Binder design against a Crp/Fnr family transcriptional regulator

The target is a Crp/Fnr family transcriptional regulator from Pseudomonadota, possibly a single domain of it.

Target sequence: MLLPTQNLSDEKRKLLKLYSALSEQDKLSLLAFAEFLLQRSVPDAEENKPTQLPEPKPIPRPEGESVVGAIKRLSESYHMLERSALLTETSSLMTAHVMHGRSAAEVIDELEALFKRHYEELVSTLREQ

Starting minibinder sequence: DKKEFKKLFKEIRKLMKEAGVENADEKVDLLEEFFELWYEYAENDPEAYRFFEKFFRKIYRELKKRLKRKKKKR

Modelled complex:
Amino acid sequence: MLLPTQNLSDEKRKLLKLYSALSEQDKLSLLAFAEFLLQRSVPDAEENKPTQLPEPKPIPRPEGESVVGAIKRLSESYHMLERSALLTETSSLMTAHVMHGRSAAEVIDELEALFKRHYEELVSTLREQ
Amino acid sequence: DKKEFKKLFKEIRKLMKEAGVENADEKVDLLEEFFELWYEYAENDPEAYRFFEKFFRKIYRELKKRLKRKKKKR
Repeated sequence: MLLPTQNLSDEKRKLLKLYSALSEQDKLSLLAFAEFLLQRSVPDAEENKPTQLPEPKPIPRPEGESVVGAIKRLSESYHMLERSALLTETSSLMTAHVMHGRSAAEVIDELEALFKRHYEELVSTLREQ
Repeated sequence: DKKEFKKLFKEIRKLMKEAGVENADEKVDLLEEFFELWYEYAENDPEAYRFFEKFFRKIYRELKKRLKRKKKKR
């Protein structure tokens, strides 16, 4: 009925060819999707649907990024987060930068931690339902 | 209303320069970018709009305090 060894070689070669032709960003997306599919193969993953939550969009951090540029990037990456909480905390970090002399690099590091923390809290809350 | 914010940014720029804030023009340009980033959201949410307005007015007041201290320094 099935001859898996005959078809695996061709399918693996096709997959590698497609992967090689993708942009770096699309390669990352393909790998993330493959990991998702592997988790779905476990019966518990099918019963628990928190893995279908929106995921952050991977956008690389540019060199010499401004604080507002980072807020724009992180808002796009973490599009699922509530804007009201982000407005308050990004405002505090803007003040730290423009009024209190903290460097852009330091403030951007804090912005990344802030967005990631909100995302992790959101995911945790949804999984506990 | 963007008009009130644009007037406020002009005053903030003046105060930053009078207070001797380093890179004043760059910092105010950054504040204006922050305003544009969030204004569409704040315009459609009255509580966010009030917070946003208070945020920029707080910066204005802090700059006035710094200028008063600079004029009274010894």

All structures and outcomes here are computed predictions, with no experimental check.

Step 1 is I59M, in the binder's third helix, and we'd expect stronger binding than with the starting design. Ile59 rests against target Met99, while the longer, more flexible methionine also reaches target Val98. Elsewhere, binder Leu31 picks up target Met94, binder Phe34 picks up target Val68, and binder Arg66 gains a hydrogen bond to target His100. Methionine may let the nonpolar surfaces settle together more closely. This variant becomes the parent sequence.

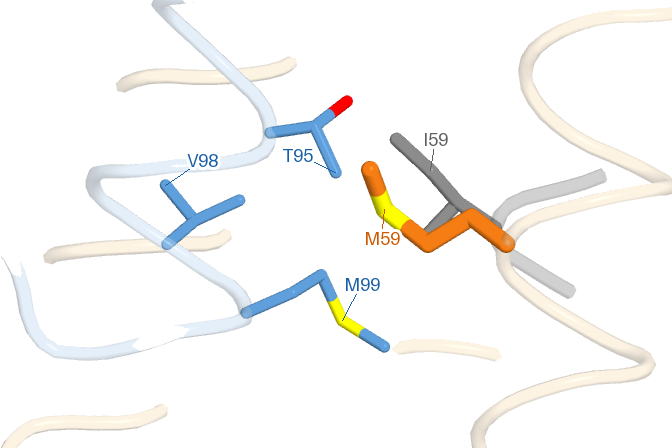
I59M, with the old side chain in gray, the new one in orange, and target Thr95, Val98 and Met99 in blue. In every panel, a dashed line is a polar contact in that particular model; the text goes by what most predictions agree on, which may be fewer bonds.

Step 2, F55Y in the third helix, seems binding-neutral in the prediction. The ring still lies against target Ser91, and the added hydroxyl allows hydrogen bonds to the target backbone at Ser91 and Thr95 and to the Thr95 side chain. These may only repay the cost of taking the hydroxyl out of water. The parent sequence stays as it is.

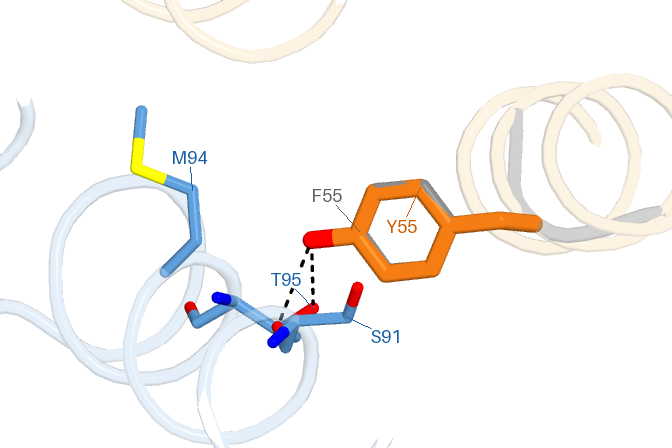
F55Y beside target Ser91, Met94 and Thr95, with the old binder overlaid on the new pose.

Step 3, L31F in the second helix, appears detrimental to predicted binding. Leu31 touches target Met94 and Val98, and phenylalanine extends this to Thr95 and Met99. However, binder Leu30 leaves target Val68 and Met94 for Val98, and binder Phe34 also loses Val68. The larger ring seems to gain its contacts at its neighbours' expense, and Leu31 is kept.

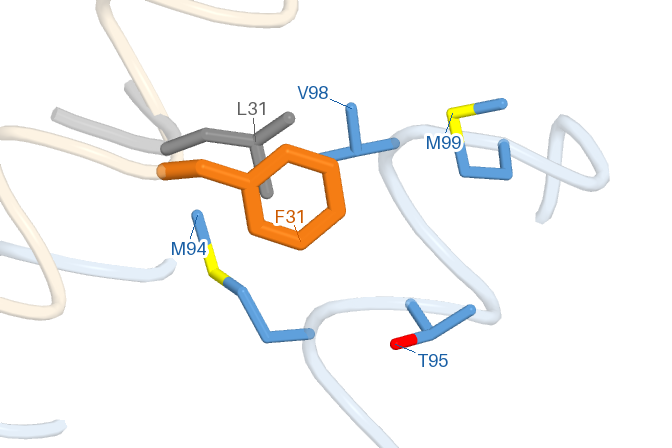
L31F with target Met94, Thr95, Val98 and Met99.

The short version for step 4, E40S/E53K, is that no change in binding is expected. Binder positions 40 and 53, in the second and third helices, have no lasting contact with the target before or after, which probably explains why the shift in charge matters little. Neither change is kept.

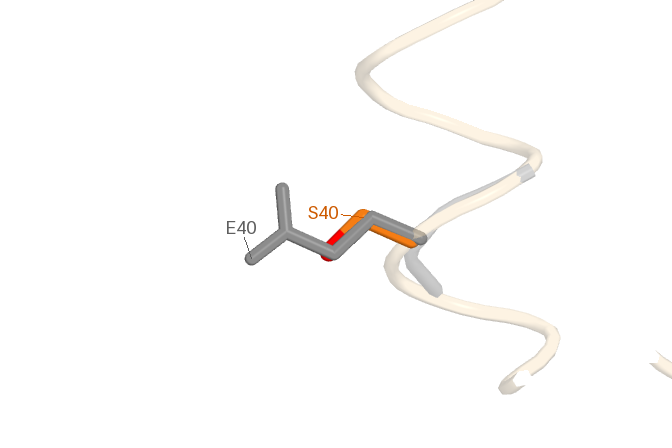
E40S, with no target residue near enough to draw.

In step 5, F34Y/F55T, the modelled interface binds worse than the parent sequence's. Binder Phe34, in the second helix, sits among target Val68, Ile71, Thr90, Ser91 and Met94. Tyrosine loses Val68 while hydrogen bonding to target Thr90 and the backbone of Leu87 and Ser91. Binder Thr55 only grazes target Ser91, where Phe55 makes proper contact. Burying a hydroxyl, removing a ring, or both could be responsible, and the pair is dropped.

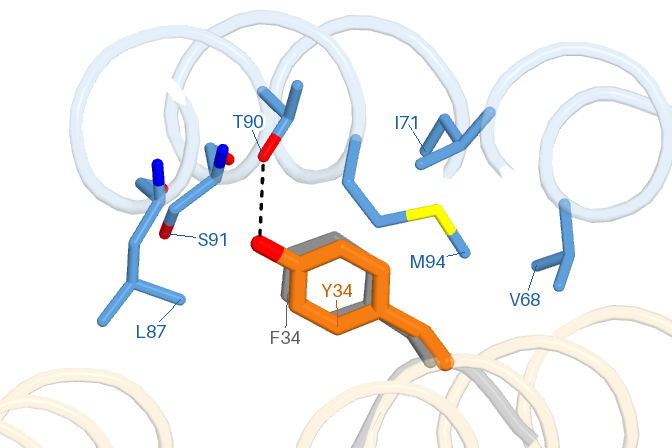
F34Y among target Val68, Ile71, Leu87, Thr90, Ser91 and Met94.

For step 6, L31W, we'd expect weaker binding than with the parent sequence. Tryptophan keeps leucine's contacts with target Met94 and Val98 and adds Thr95, but the binder shifts on the target. As with Phe31, binder Leu30 trades target Val68 and Met94 for Val98, and binder Phe34 loses Val68. The repeated pattern suggests that position 31 has too little room for an aromatic ring. Leucine stays.

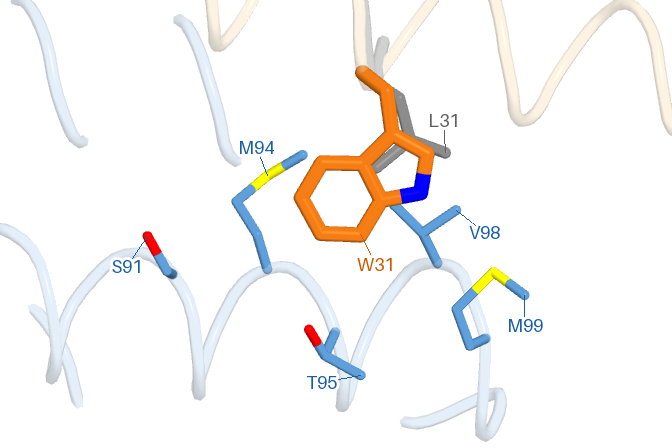
L31W with target Ser91, Met94, Thr95, Val98 and Met99.

Step 7, L30W/L37S in the second helix, seems to hurt predicted binding badly. Leu30 bridges target Val68 and Met94, whereas tryptophan lies against Met94 and His97. Binder Leu37 covers target Ile71 and Lys72, and the small, polar serine retains only Lys72. Binder Phe34 also loses Val68. Poorer cover of the target's nonpolar Val68 and Ile71 is a plausible cause, though the changes cannot be judged separately. Both are discarded.

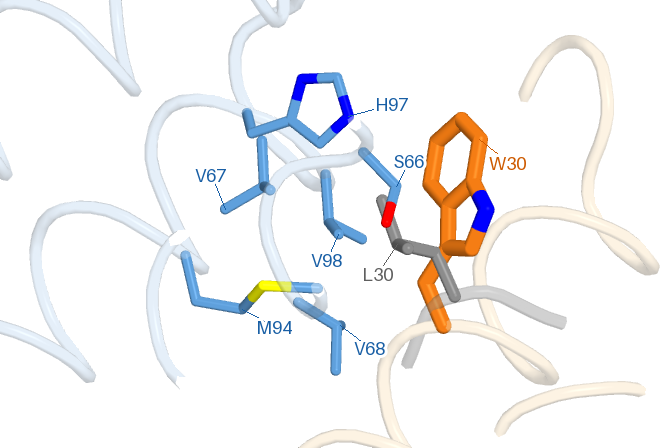
L30W with target Ser66, Val67, Val68, Met94, His97 and Val98.

Step 8 is Y41L/F51R, and in short, much worse binding is expected. Binder Tyr41, in the second helix, meets target Ser75 and Arg83, while leucine reaches only Arg83. Binder Phe51, in the third, lies across target Leu87, Thr88 and Ser91, while arginine merely brushes Ser84, Leu87 and Thr88. A flexible, charged side chain is probably a poor substitute for a ring there, although Leu41 may share the blame. The parent sequence is retained.

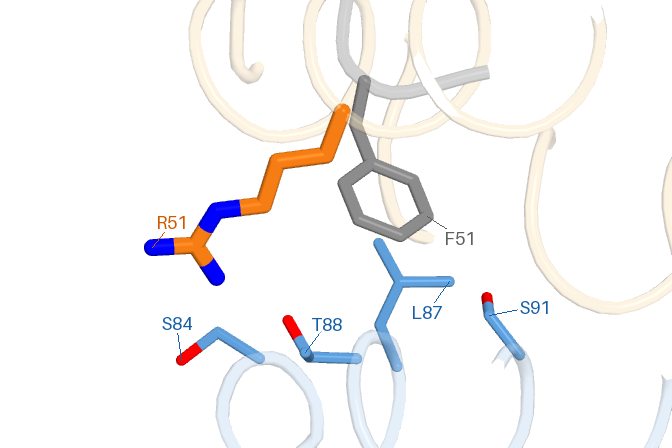
F51R with target Ser84, Leu87, Thr88 and Ser91.

In step 9, N23G, the modelled interface binds about the same. Position 23 is in a binder loop, where neither asparagine nor glycine holds a contact with the target, and any added flexibility seems to matter little. The change is not carried forward.

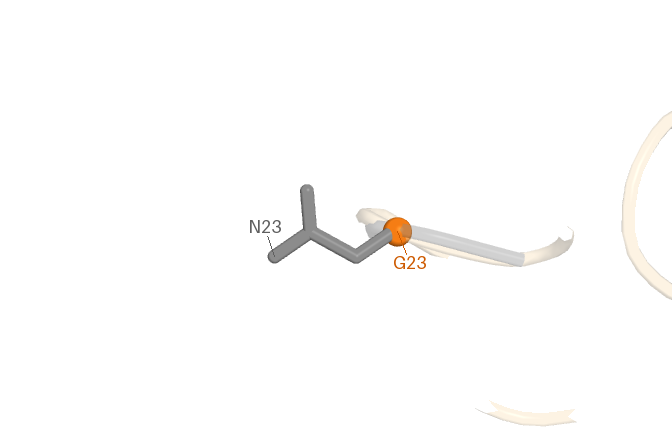
N23G, with the old binder overlaid on the new pose and no target residue near enough to draw.

For step 10, K27Y/E62V, we'd expect far weaker binding than with the parent sequence. In the binder's second helix, Tyr27 keeps lysine's contact with target Val98 and adds His97. In the third, Val62 touches target Met99, as Glu62 does. Elsewhere, binder Leu31 loses target Met94, and binder Arg66 loses its hydrogen bond to target His100. Glu62 might help orient Arg66 through charge attraction, but the contacts do not fully explain so large a drop. Neither change is kept.

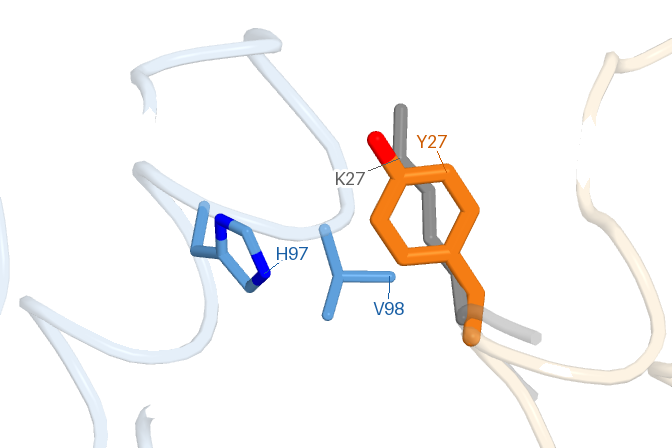
K27Y beside target His97 and Val98.

Step 11, F52A/R66H in the third helix, appears highly detrimental to predicted binding. Alanine cannot reach target Leu87 as Phe52 does. Histidine gives up Arg66's packing against target Met99 and its hydrogen bonds to the Met99 backbone and His100. Binder Phe34, Trp38 and Glu62 also lose target Val68, Ile71 and Met99, respectively. Shortening both side chains seems to loosen the interface widely, and the pair is dropped.

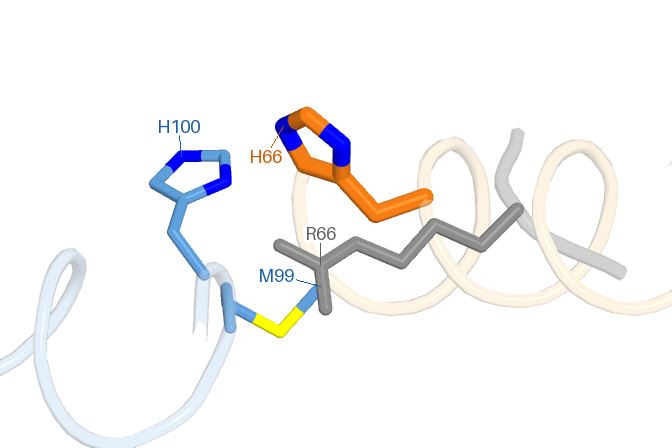
R66H beside target Met99 and His100, with the old binder overlaid on the new pose.

The short version for step 12, E33P/F51Y, is a prediction of much worse binding. Binder Tyr51 keeps phenylalanine's contacts with target Leu87, Thr88 and Ser91, but binder Pro33 hardly reaches target Val68, which Glu33 rests against. The binder shifts, its Leu30 moving from target Val68 and Met94 to Val98 and its Leu31 losing Met94. Proline lacks a backbone amide hydrogen and may distort the second helix, though an effect of Tyr51 cannot be excluded. The parent sequence stands.

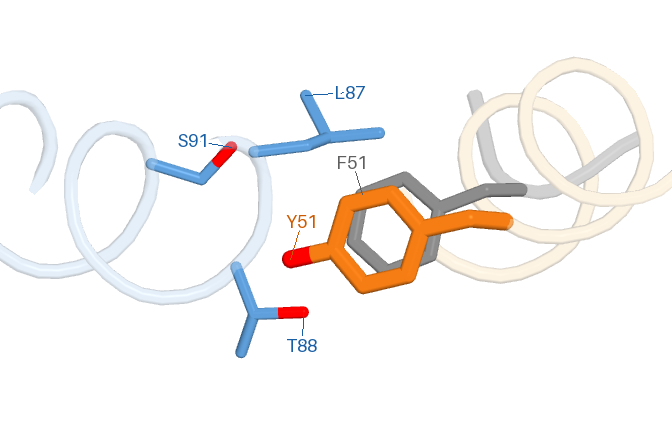
F51Y with target Leu87, Thr88 and Ser91, with the old binder overlaid on the new pose.

In step 13, L30F, the interface is predicted to bind far worse. Leu30 fits against target Val68 and Met94, but the variant cannot be placed reliably on the target, so its contacts are unknown. As the only change, phenylalanine accounts for the loss, perhaps because a rigid ring does not fit leucine's space. Leu30 stays.

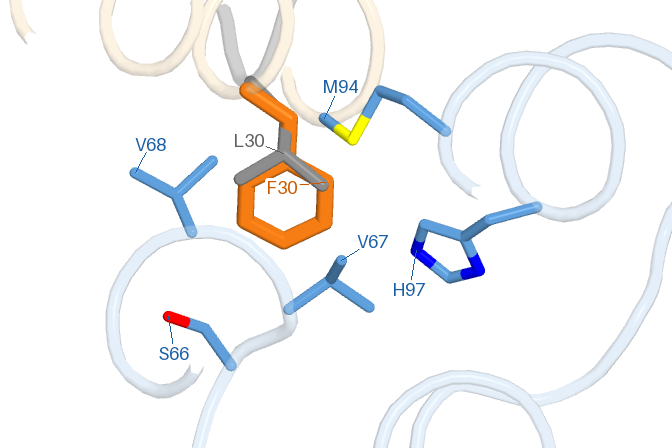
L30F with target Ser66, Val67, Val68, Met94 and His97.

For step 14, F34V/L63R, we'd expect much weaker binding than with the parent sequence. Binder Phe34 spans the target's Val68 and Met94 patches, and binder Leu63, in the third helix, touches target Met99. The variant's placement is too uncertain to read contacts from. Valine could leave a cavity in the middle of the interface, and arginine would bring a charge to a nonpolar contact. Both changes are discarded.

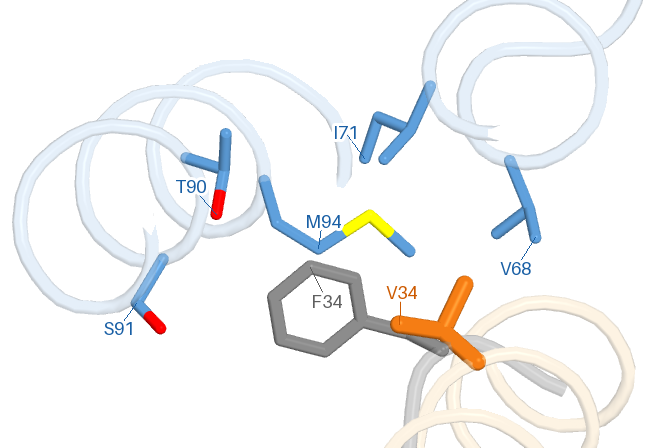
F34V overlaid on the earlier design's pose, with target Val68, Ile71, Thr90, Ser91 and Met94.

Step 15, L30N/L37V, seems to hurt binding in the prediction. The polar Asn30 only skims target Val68, Met94 and His97, in place of leucine's packing against Val68 and Met94. Binder Val37 keeps target Lys72 but loses Ile71, and binder Phe34 loses target Val68. Serine and valine at position 37 both miss Ile71, which suggests that this contact needs leucine's reach. Neither change is kept.

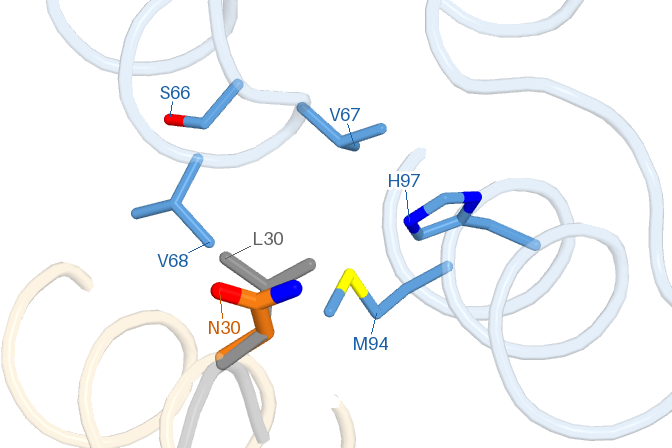
L30N with target Ser66, Val67, Val68, Met94 and His97.

Step 16, A42L/F55Y, appears beneficial to predicted binding. Ala42, in the binder's second helix, has no stable contact with the target, whereas leucine reaches target Arg83 and Ser84. Binder Tyr55 keeps the ring against target Ser91 and again hydrogen bonds to Thr95 and the backbone of Ser91 and Thr95. Since F55Y alone is neutral in step 2, the gain probably depends on Leu42's added packing, either by itself or together with Tyr55. Both changes enter the parent sequence.

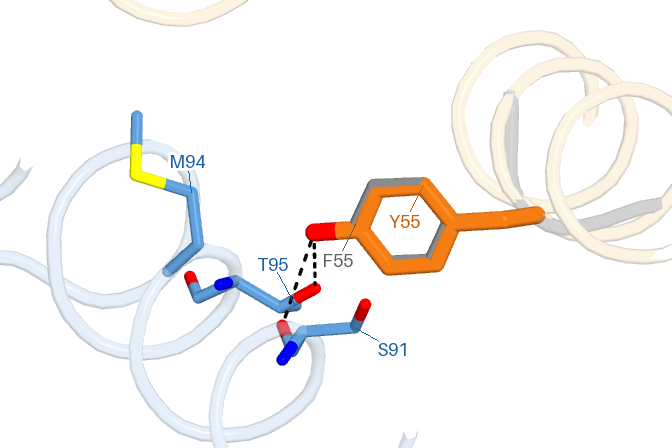
F55Y with target Ser91, Met94 and Thr95, with the old binder overlaid on the new pose.

Step 17 is Y41M/K54N, and in short, binding is expected to be about the same as the new parent sequence's. Binder Met41 keeps tyrosine's contact with target Ser75, and a hydrogen bond from its backbone to target Arg83 replaces the packing against that residue, which may be an even trade. Binder position 54, in the third helix, makes no steady contact either way. Neither change is carried forward.

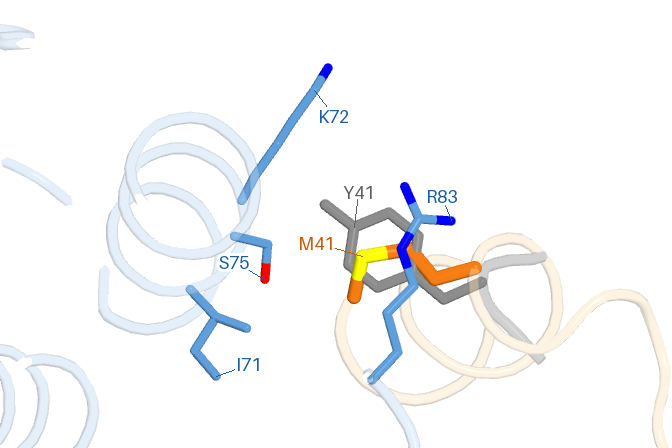
Y41M with target Ile71, Lys72, Ser75 and Arg83.

The best design overall is A42L/F55Y/I59M. It is predicted to bind better than the starting design, and its interface is modelled with confidence.

Final sequence: DKKEFKKLFKEIRKLMKEAGVENADEKVDLLEEFFELWYEYLENDPEAYRFFEKYFRKMYRELKKRLKRKKKKR

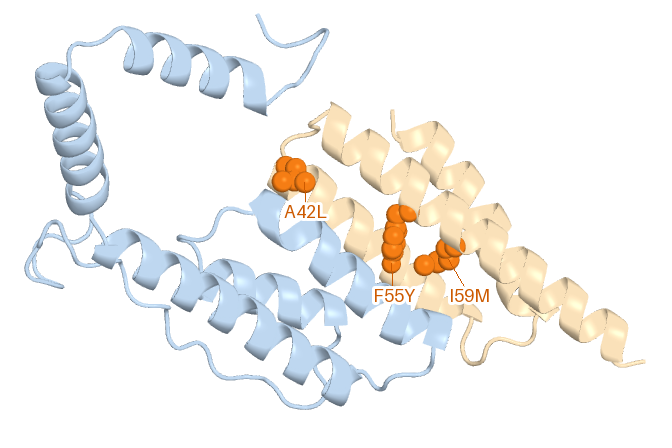
The final complex, with the target in pale blue, the binder in pale orange, and the A42L, F55Y and I59M side chains as orange spheres.

Against this target, the predictions favor a mostly nonpolar face on the binder's second and third helices. Binder Phe34 sits centrally among target Val68, Ile71, Thr90, Ser91 and Met94, and binder Trp38, which is never varied, covers target Ile71, Arg83, Leu86, Leu87 and Thr90. Around them, leucine is favored at binder positions 30, 31 and 37, apparently long enough to cover the target without displacing its neighbours. Binder Phe51 and Phe52 supply rings against target Leu87.

Toward the edges, the predictions favor methionine at binder position 59 near target Val98 and Met99, alongside binder Glu62, Leu63 and an Arg66 that hydrogen bonds to target Met99 and His100. They also favor binder Leu42 against target Arg83 and Ser84, in the company of binder Tyr55. Position 55 accepts phenylalanine or tyrosine, position 41 seems to accept methionine, and positions 23, 40, 53 and 54 tolerate the changes tried.

The clearest things to avoid are aromatic rings at binder positions 30 and 31. Paired changes, which are harder to assign, also argue against shrinking the contacting rings, putting polar or charged side chains at nonpolar contacts, placing proline in the second helix, and replacing binder Lys27 and Glu62 together. Extra contacts or hydrogen bonds do not by themselves improve predicted binding, especially when they come at the cost of packing against target Val68.